Designing an antibody Fv against ribosomal protein bS6

Our target is small ribosomal subunit protein bS6 from a Chloroflexota bacterium: MRDYELLYIVHPQVDQEGLTAVIEEVKALIESTGGAVHKVEPWGLRRLAYPIQKVREGQYVLMQIGLDPQGVTEVKRGLKLKELIIRHLIVRMNE

Here is the starting antibody, numbered sequentially along each chain: VH: EVQLVESGGGVVQPGGSLRLSCAASGFTSNVLSSHWVRQAPGKGLEWVSVINLYGNDTYYADSVKGRFSISRDDSKNSLYLQMNSLRTEDTALYYCAKLGFVPTSSGRNRYTSKMVWGQGTTVTVSS VL: QSVLTQPPSASGTPGQRVTISCSGSSSNIGSQYVNWYQQLPGTAPKLLIYSNSNRPSGVPDRFSGSKSGTSASLAISGLQSEDEADYYCAAKDLFSPVVFGGGTKLTVL

The two are predicted to dock like this:
């Protein structure tokens, strides 16, 4: 199991209850692949560096996670199917 | 109220093509994804395809992959399904469906999996 | 052959409470929201319950949904003759945009 940083951006109009639900769904996705969530850091509403369609801002969430090599592909696929997640990035942490 | 109206269904022979359209009216700008779902006569619901608005990503059921193509025209608020190499098992009522938010009194939207459906357009593939 | 399992039929008499089950897995019901659809004969499916237990405007409060583990349930209290319809559960799957149950034909006796 290796350590990664996951950044994802949630639709700006989602309320606090909805943001909590999205965070729990992402956690469930990671755990369903045998991964682990070590830390969750909601960063709040911020402007996008590159707007997507009509959306110019989003709610940033950073996670520190552990995944097996096969789990990265599965998590990326699951994240793309979450309509409230505008963008995501998974970066391997240094050893 | 949000309304979806499908069109373009008809009767075609196996190997033929059809293009389905879905026009939306009264729909908010908060649509997240647009879907096609079909129902063969006397059968249950089967998901066919989705287009996500953020990245224009498209996904297809294995039964239609390589034969069907989903697209959208944002200027006309329309969704399309191009169906090629049609087979008798493609005979169904085809529904357009859109996923959107449920508004709250605070001006933000509640997270939801709510979908709104059209009335459907019939496709018959007969030999 | 449906990903979610529903009983093919259910029945009740007017005024009775009826439940319809929907069984899935950790990749769908266990981790994702569940919707329920009502399909009256000859009509399009109508959203009855979304996000496990919420009712859209216009749906009577005698319809309720719940979820536990990898299973979901639709309950109809005070059963009425107009409730005779097909009922479908649906959920996102972690690896598919939507999966459906096979449907339950509800008969009001």
């Amino acid at each position: 199991m290796r350590d990664y940083e996951l950044l994802y951006i949630v639709h700006p109009q989602v309320d606090q209850e909805g943001l909590t639900a999205v965070i729990e769904e992402v956690k469930a996705l990671i755990e369903s692949t045998g991964g682990a969530v070590h830390k969750v850091e909601p960063w709040g509403l911020r402007r996008l560096a590159y707007p997507i369609q009509k959306v110019r801002e989003g709610q940033y969430v950073l996670m520190q996670i552990g995944l097996d090599p096969q789990g990265v592909t599965e998590v990326k696929r699951g994240l793309k199917l979450k309509e409230l997640i505008i963008r995501h990035l998974i970066v391997r942490m240094n050893e | 109220e949000v309304q979806l109206v499908e069109s373009g269904g008809g009767v075609v022979q196996p190997g033929g093509s059809l293009r389905l359209s879905c026009a939306a009216s009264g729909f908010t700008s908060n649509v997240l994804s647009s879907h096609w779902v079909r129902q063969a006569p006397g059968k249950g619901l089967e998901w066919v395809s989705v287009i996500n608005l953020y990245g224009n990503d498209t996904y297809y059921a294995d039964s239609v992959k390589g034969r069907f193509s989903i697209s959208r025209d944002d200027s006309k608020n329309s969704l399309y399904l191009q169906m090629n190499s049609l087979r008798t098992e493609d005979t169904a009522l085809y529904y357009c469906a859109k996923l959107g938010f449920v508004p709250t009194s605070s001006g933000r939207n509640r997270y939801t999996s709510k979908m709104v459906w059209g009335q459907g357009t019939t496709v018959t593939v007969s030999s | 052959q449906s990903v979610l399992t529903q009983p093919p039929s259910a029945s009740g008499t007017p005024g009775q409470r009826v439940t319809i089950s929907c069984s899935g897995s950790s990749s769908n019901i266990g981790s994702q929201y569940v919707n329920w659809y009502q399909q009256l004969p000859g009509t399009a499916p109508k959203l009855l319950i979304y996000s496990n237990s919420n009712r859209p405007s216009g749906v009577p409060d005698r319809f309720s949904g719940s979820k536990s583990g990898t299973s979901a349930s639709l309950a109809i209290s005070g059963l009425q003759s107009e409730d005779e319809a097909d009922y479908y559960c649906a959920a996102k799957d972690l690896f598919s945009p939507v999966v459906f149950g096979g449907g339950t034909k509800l008969t009001v006796l």

The structures and binding effects you will meet are plausible, but all are computed rather than measured.

We begin with VH N30K and VH Y54K. VH N30 only grazes target H11, while VH Y54 hydrogen-bonds to that histidine and rests against it and target I52 and I86. Under these changes, the interface is predicted to become weaker. No reliable pose emerges. Losing the aromatic ring is a plausible cause, but we cannot separate the two changes. The starting antibody remains the parent sequence, the best so far, on which we build.

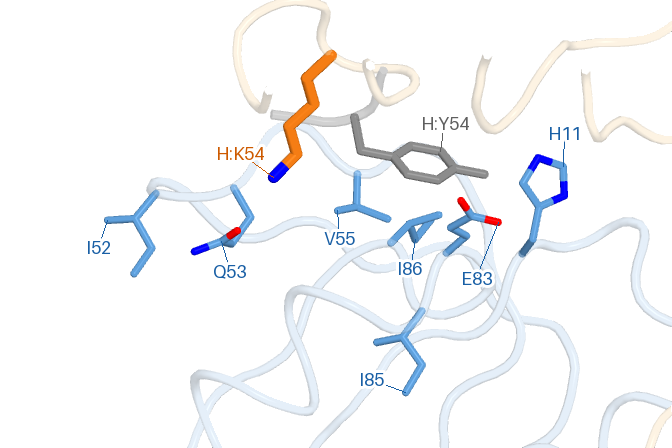
VH Y54K near target H11, I52 and I86, with the old side chain gray, the new one orange and target residues blue. Each close-up shows one of several predicted models, with close polar atoms joined by dashes; the description keeps to bonds found in a majority of the models.

Next is VH L53R, at a leucine in CDR-H2 that makes a backbone hydrogen bond to target Q53. The predicted binding verdict: worsened. The antibody cannot be placed with confidence, so we have no contacts to explain why, and the leucine stays.

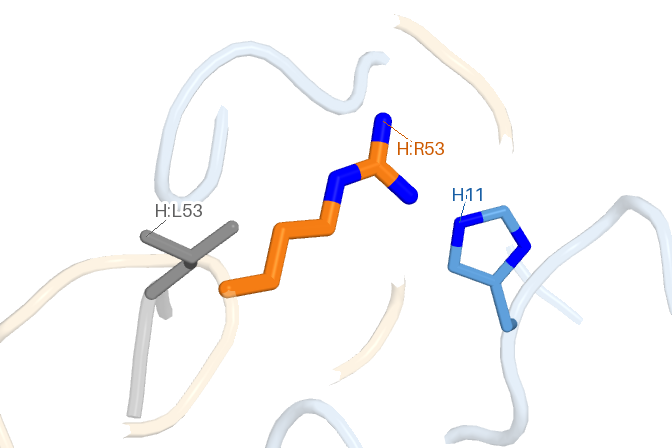
VH L53R, shown with target H11.

VH L53K puts lysine in place of that same leucine beside target Q53. Now, when it comes to this change, modelled binding gets better. The lysine keeps the backbone bond and also lies against target Q53. VH Y54 gains contact with that glutamine too, and VH Y111 gains a hydrogen bond to target E83. Since arginine fared worse, positive charge alone is not the explanation; perhaps lysine's slimmer tip fits where arginine's broad one does not. VH L53K enters the parent sequence.

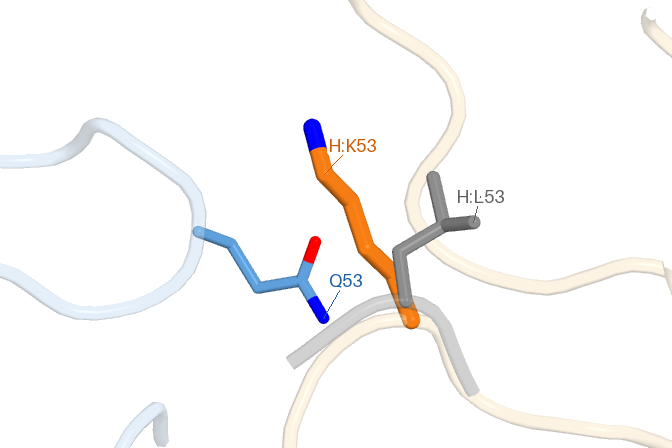
VH L53K beside target Q53.

Consider VH D57Y with VL K92R. The aspartate sits against target K80, and the lysine forms a salt bridge with target E83. The computed outcome: the pair destabilizes the complex. The pose is uncertain, so we can only guess that a bulky ring suits the surroundings of target K80 less well than a small acid. We keep neither change.

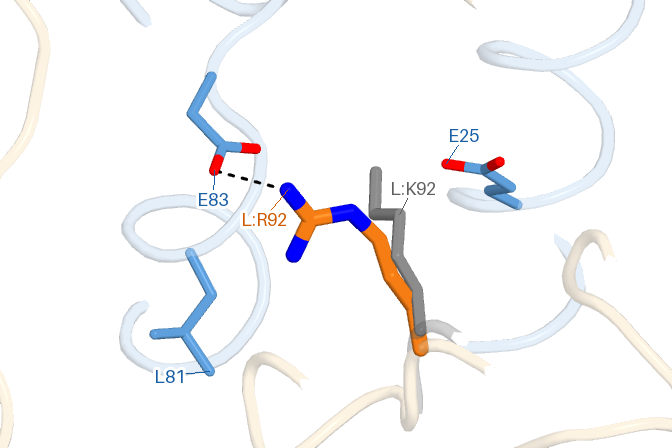
VL K92R with target E25, L81 and E83.

The next design pairs VL K92R, at that salt bridge to target E83, with VH S113N, at a serine with no lasting target contact. Under this pair, we expect the interface to become weaker. The arginine holds the salt bridge and adds a hydrogen bond to the backbone of target L81, while CDR-H3 gains bonds to target Q59 and D15. But VH K53 stops resting on target Q53, and VH Y111 loses its bond to target E83. Those losses may outweigh the gains, and the parent sequence stands.

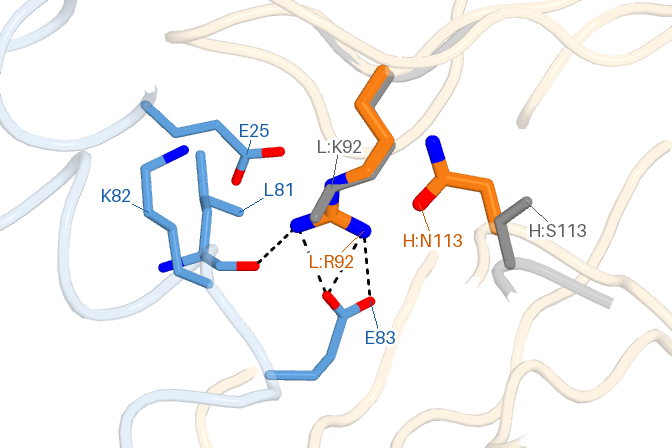
VL K92R and VH S113N, shown with target L81, K82 and E83.

Now take VH L32I with VH Y54K. The leucine touches target E83 and L84; the tyrosine bonds to target H11 and lies against target H11, Q53, V55 and I86. The predicted verdict on binding: greatly worsened. There is no trustworthy pose, and the design is dropped. A flexible lysine probably cannot cover the surface that the ring covers, though isoleucine, which branches closer to the backbone than leucine, may carry its own cost.

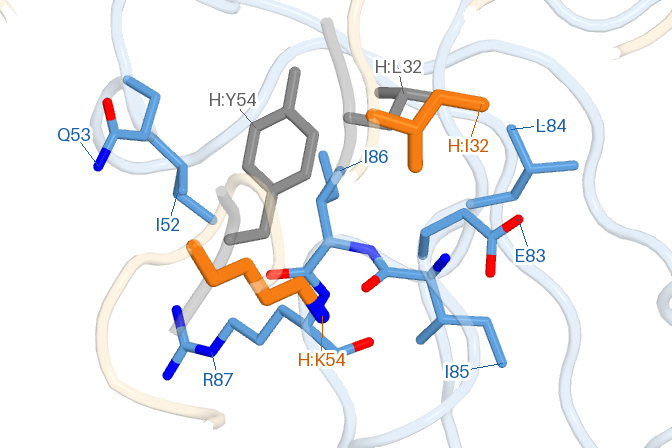
VH Y54K and VH L32I laid onto the parent sequence's pose, near target Q53, E83, L84 and I86.

We turn to VH Y59F and VH Y111H. VH Y59 leans on target L81, while VH Y111 hydrogen-bonds to target E83 and contacts both it and target L84. When it comes to this pair, predicted binding gets better. VH F59 now spreads across target R77, K80 and L81, and VH H111 settles on a different patch, the helix bearing target E17, G18 and A21. Shedding a hydroxyl may let the phenyl ring sit more snugly, and the smaller histidine may suit the space over the glycine. Either could be responsible, and both join the parent sequence.

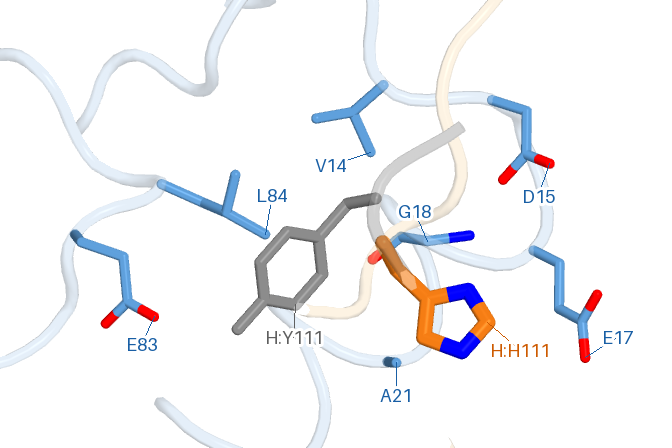
VH Y111H among target E17, G18, A21, E83 and L84.

Next come VH D57Y, at the contact with target K80, and VH H111Y, at the contact with target E17, G18 and A21. The modelled outcome: they strongly destabilize the complex. VH Y57 still touches target K80, but VH Y111 leaves the helix for target L84. VH N52 loses its bond to the backbone of target K80, and VH L32 and VH K53 lose their packing against target E83 and Q53, respectively. Crowding in CDR-H2 and leaving the helix could both contribute. Neither change is kept.

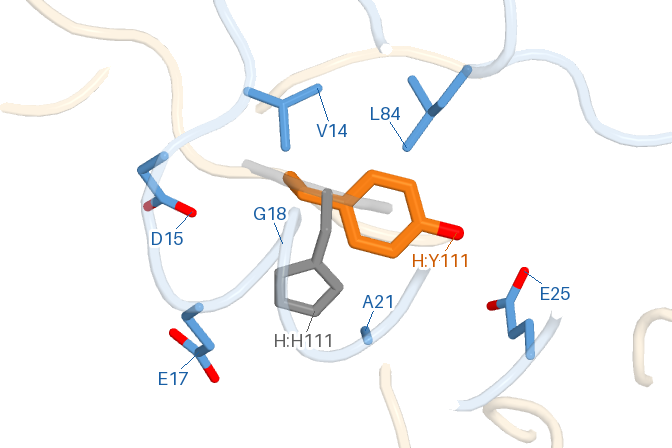
VH H111Y with target E17, G18, A21 and L84.

What about VH D57L with VL P97R? The aspartate meets target K80, and the proline rests on target L81. Under these changes, the interface is expected to become much weaker, so we set them aside. No dependable pose is found. Chemically, we have removed an acid beside a lysine and swapped a rigid, nonpolar residue for a charged one beside a leucine, and either might hurt.

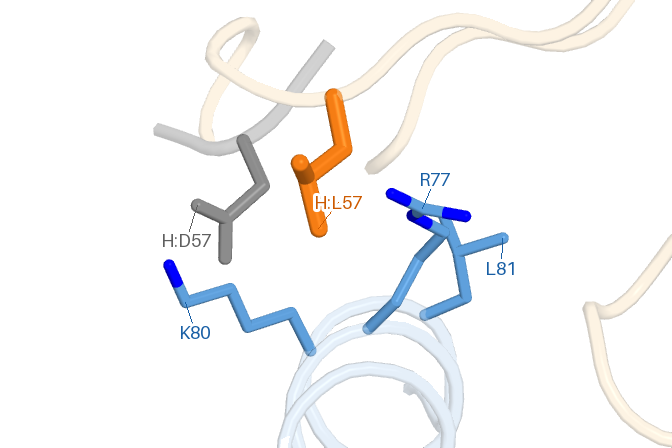
VH D57L near target R77, K80 and L81.

Over in the light chain, we try VL Y33H and VL L94I. The tyrosine touches target A21, and the leucine touches target A28 and L29, all helical residues. The computed binding verdict: much worsened. With the pose unresolved, we can only suspect that this surface is sensitive to side-chain shape. The parent sequence is unchanged.

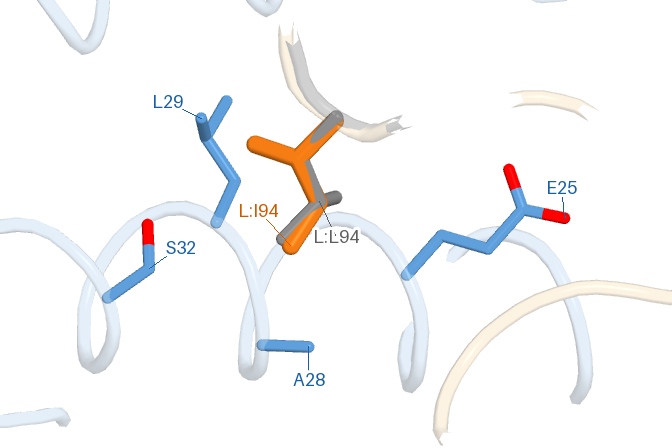
VL L94I beside target E25, A28, L29 and S32.

VL Y33L and VL L94K alter those same contacts with target A21, A28 and L29. As for this pair, modelled binding gets far worse, and again the placement is unreliable. Burying lysine against alanine and leucine would be costly. Both this design and the previous one also remove the VL Y33 side chain, so that loss could be a shared cause. The original residues stay.

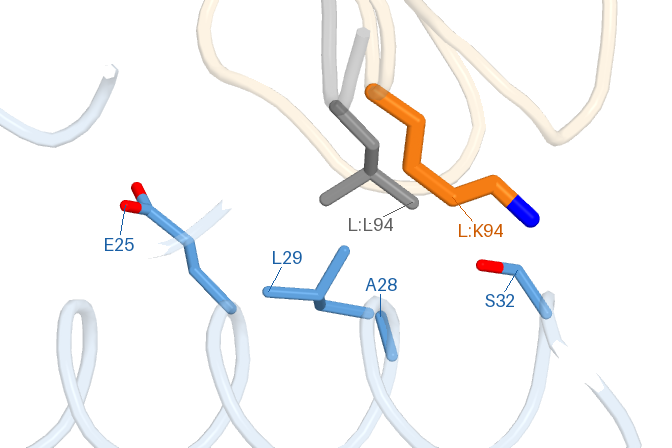
VL L94K laid onto the parent sequence's pose, beside target E25, A28, L29 and S32.

Now we combine VH N52I with VL K92R. The asparagine hydrogen-bonds to the backbone of target K80, and the lysine pairs with target E83. The predicted outcome: this design stabilizes the complex. VH I52 lies against target E83, and VL R92 keeps the salt bridge, despite approaching the like charge of target K82. VH S33 gains packing and a hydrogen bond with target E83, and VH K53 regains its backbone bond to target Q53, although some packing by VH K53, VH Y54 and VH L99 is lost. A better fit around the glutamate is a reasonable reading. VL K92R also appeared in two weaker designs, but never alone, so the credit belongs to the pair. Both enter the parent sequence.

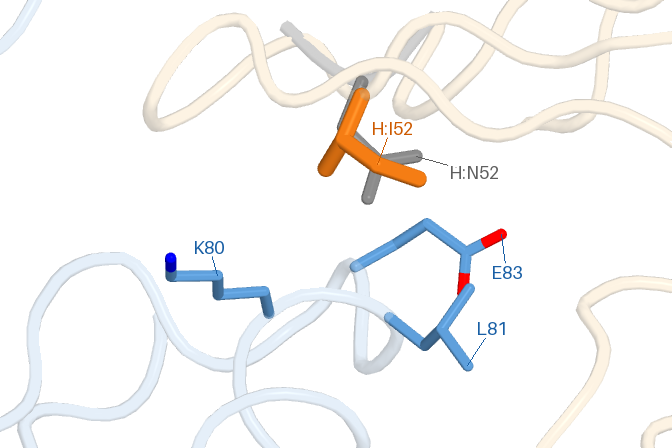
VH N52I with target K80, L81 and E83.

VH I52R then replaces that isoleucine against target E83. Under this single change, the interface is predicted to become weaker. The arginine touches target K80 and hydrogen-bonds to the backbone of target K80, K82 and I85. Yet VH K53 and the framework residue VH R72 lose their bonds to target Q53, and VH H111 leaves target E17. The long side chain seems to win its bonds at the expense of others, so we keep isoleucine.

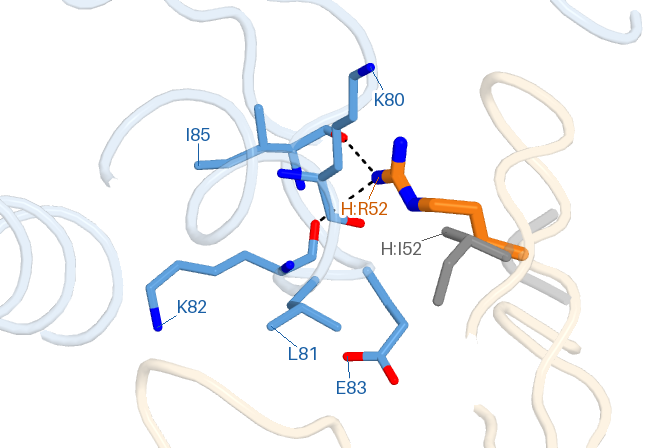
VH I52R among target K80, K82, E83 and I85.

Next are VH D57S and VH R110Y. The aspartate contacts target K80, while the arginine only brushes target D15 and E17. The expected binding verdict: about steady. VH S57 hardly reaches target K80, VH Y110 skims target D15 and G18, and VH N109 loses a hydrogen bond to target Q13. Unless the effects cancel, neither original charge appears essential. With no clear gain, the parent sequence stays.

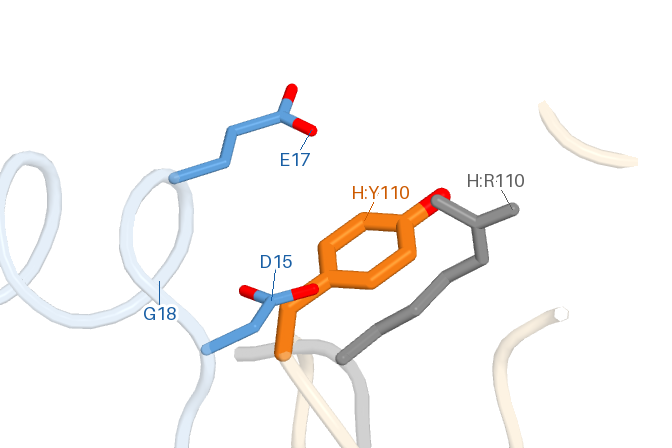
VH R110Y near target D15, E17 and G18.

Take VH Y54D with VL S96P. The tyrosine bonds to target H11 and also covers target Q53, V55 and I86; the serine just grazes target L81. When it comes to these changes, computed binding gets much worse. VH D54 touches only target Q53, which loses its bonds from VH K53 and VH R72, and VL P96 makes no lasting contact. New contacts from VL Y33 to target E17 apparently do not compensate. As with lysine here, the missing ring is a likely culprit, though proline could also distort its loop. We discard both.

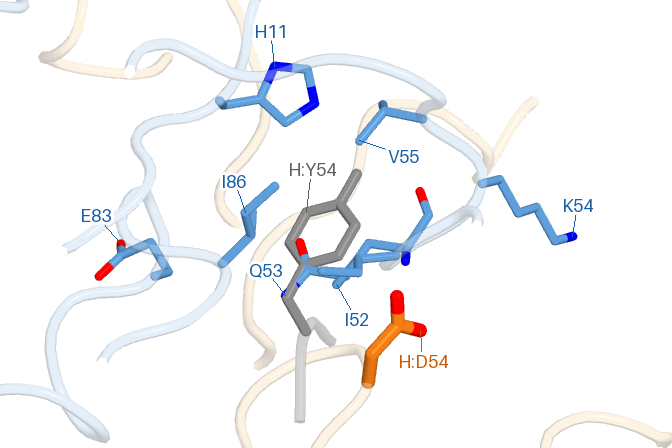
VH Y54D with target H11, Q53, V55 and I86.

Another design joins VH I52G to VH D57R, replacing side chains that meet target E83 and K80, respectively. The modelled outcome: it greatly destabilizes the complex. The glycine has no steady contact, while VH R57 bonds to the backbone of target K80, K82, I85 and I86. The bonds from VH K53 and VH R72 to target Q53 vanish, and VH F101 leaves target V14. This echoes VH I52R, suggesting that bonds to this stretch of backbone do not repay the loss of the isoleucine and the hold on target Q53. Neither change goes forward.

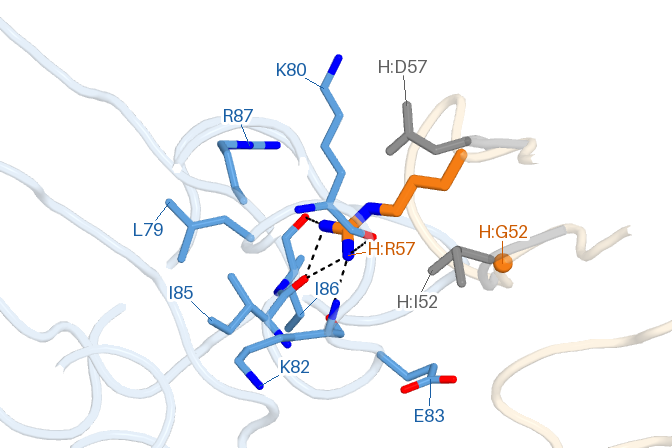
VH D57R and VH I52G near target K80, K82, E83, I85 and I86.

Now consider VH S33L and VH N109M. The serine touches and hydrogen-bonds to target E83, and the asparagine does the same with target Q13. Under this pair, we expect a weaker interface. VH L33 still touches the glutamate, but its side chain cannot hydrogen-bond. VH M109 lies across target H11, Q13 and V14, with backbone bonds to target Q13 and D15, and VH R110 gains a salt bridge to target D15. However, VH F101 loses target H11, V14 and L84. Methionine may be displacing that ring, and the lost serine bond may matter too. We retain the parent sequence.

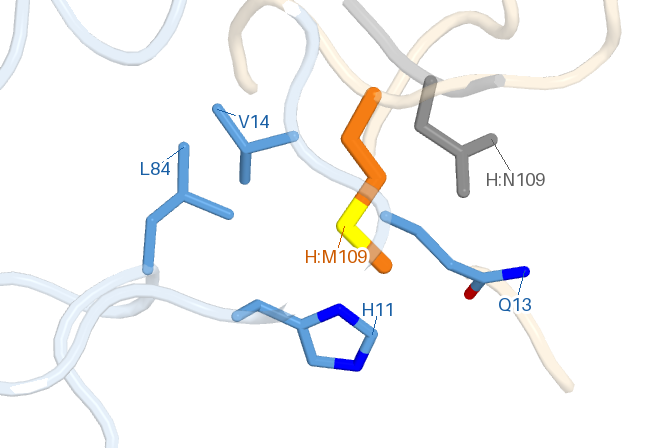
VH N109M beside target H11, Q13, V14 and L84.

We move to VH L32N and VH L99A. The first leucine rests against target E83, and the second only brushes it. The predicted binding verdict: worsened. The replacements make much the same contacts, while VH H111 shifts from target E17 to target L84. The contacts offer no clear explanation, and both leucines stay.

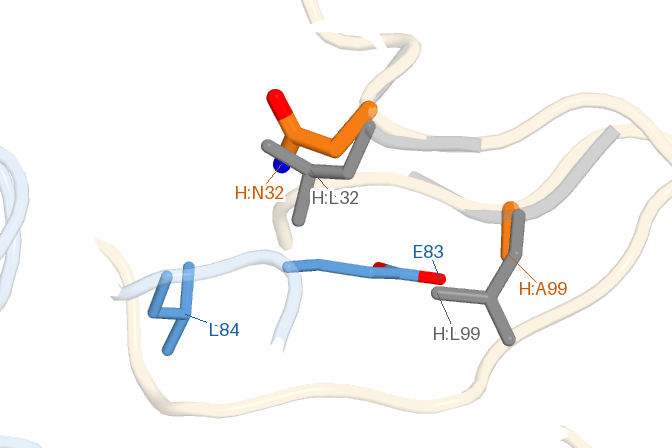
VH L32N and VH L99A with target E83 and L84.

That leaves our best design, which carries VH N52I, VH L53K, VH Y59F, VH Y111H and VL K92R. Its interface is modelled with confidence, and it is predicted to bind far better than the starting antibody.

Here is its sequence: VH: EVQLVESGGGVVQPGGSLRLSCAASGFTSNVLSSHWVRQAPGKGLEWVSVIIKYGNDTFYADSVKGRFSISRDDSKNSLYLQMNSLRTEDTALYYCAKLGFVPTSSGRNRHTSKMVWGQGTTVTVSS VL: QSVLTQPPSASGTPGQRVTISCSGSSSNIGSQYVNWYQQLPGTAPKLLIYSNSNRPSGVPDRFSGSKSGTSASLAISGLQSEDEADYYCAARDLFSPVVFGGGTKLTVL

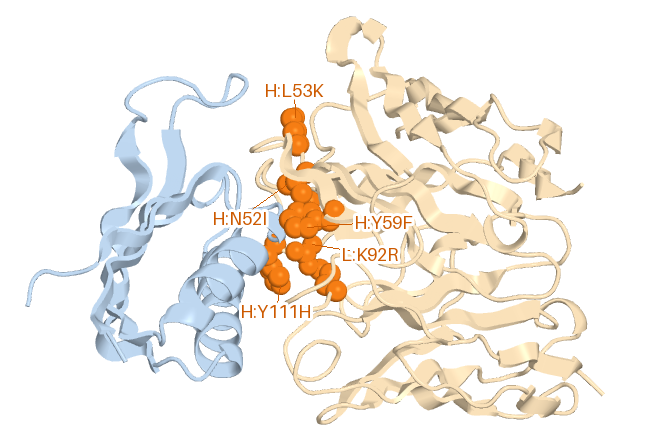
The whole final complex, with the target pale blue, the antibody pale orange and the side chains that differ from the start as orange spheres.

So what does this target want from a binder? The predictions favor surrounding target E83 with a small hydrogen-bond donor at VH 33, a positive partner at VL 92, and aliphatic side chains at VH 32 and VH 52. They favor tyrosine at VH 54, over target H11, V55 and I86, and lysine rather than leucine or arginine at VH 53, which joins VH R72 in holding target Q53.

Around that center, the favored design has VH F101 on target H11, V14 and L84, and the nonpolar VH F59 and VL P97 on target L81. A compact histidine at VH 111 meets target E17 and G18, VL L94 and VL F95 cover the helix around target L29, and VL Y33 is retained. Since most changes came in pairs, many of these individual preferences remain inferences.

The predictions argue against charged replacements for VH Y54, bulky residues at VH 57, arginine or glycine at VH 52, and changes that dislodge VH F101. Above all, they favor judging a new contact by what it displaces, because extra hydrogen bonds repeatedly accompany weaker predicted binding when the hold on target Q53 slips.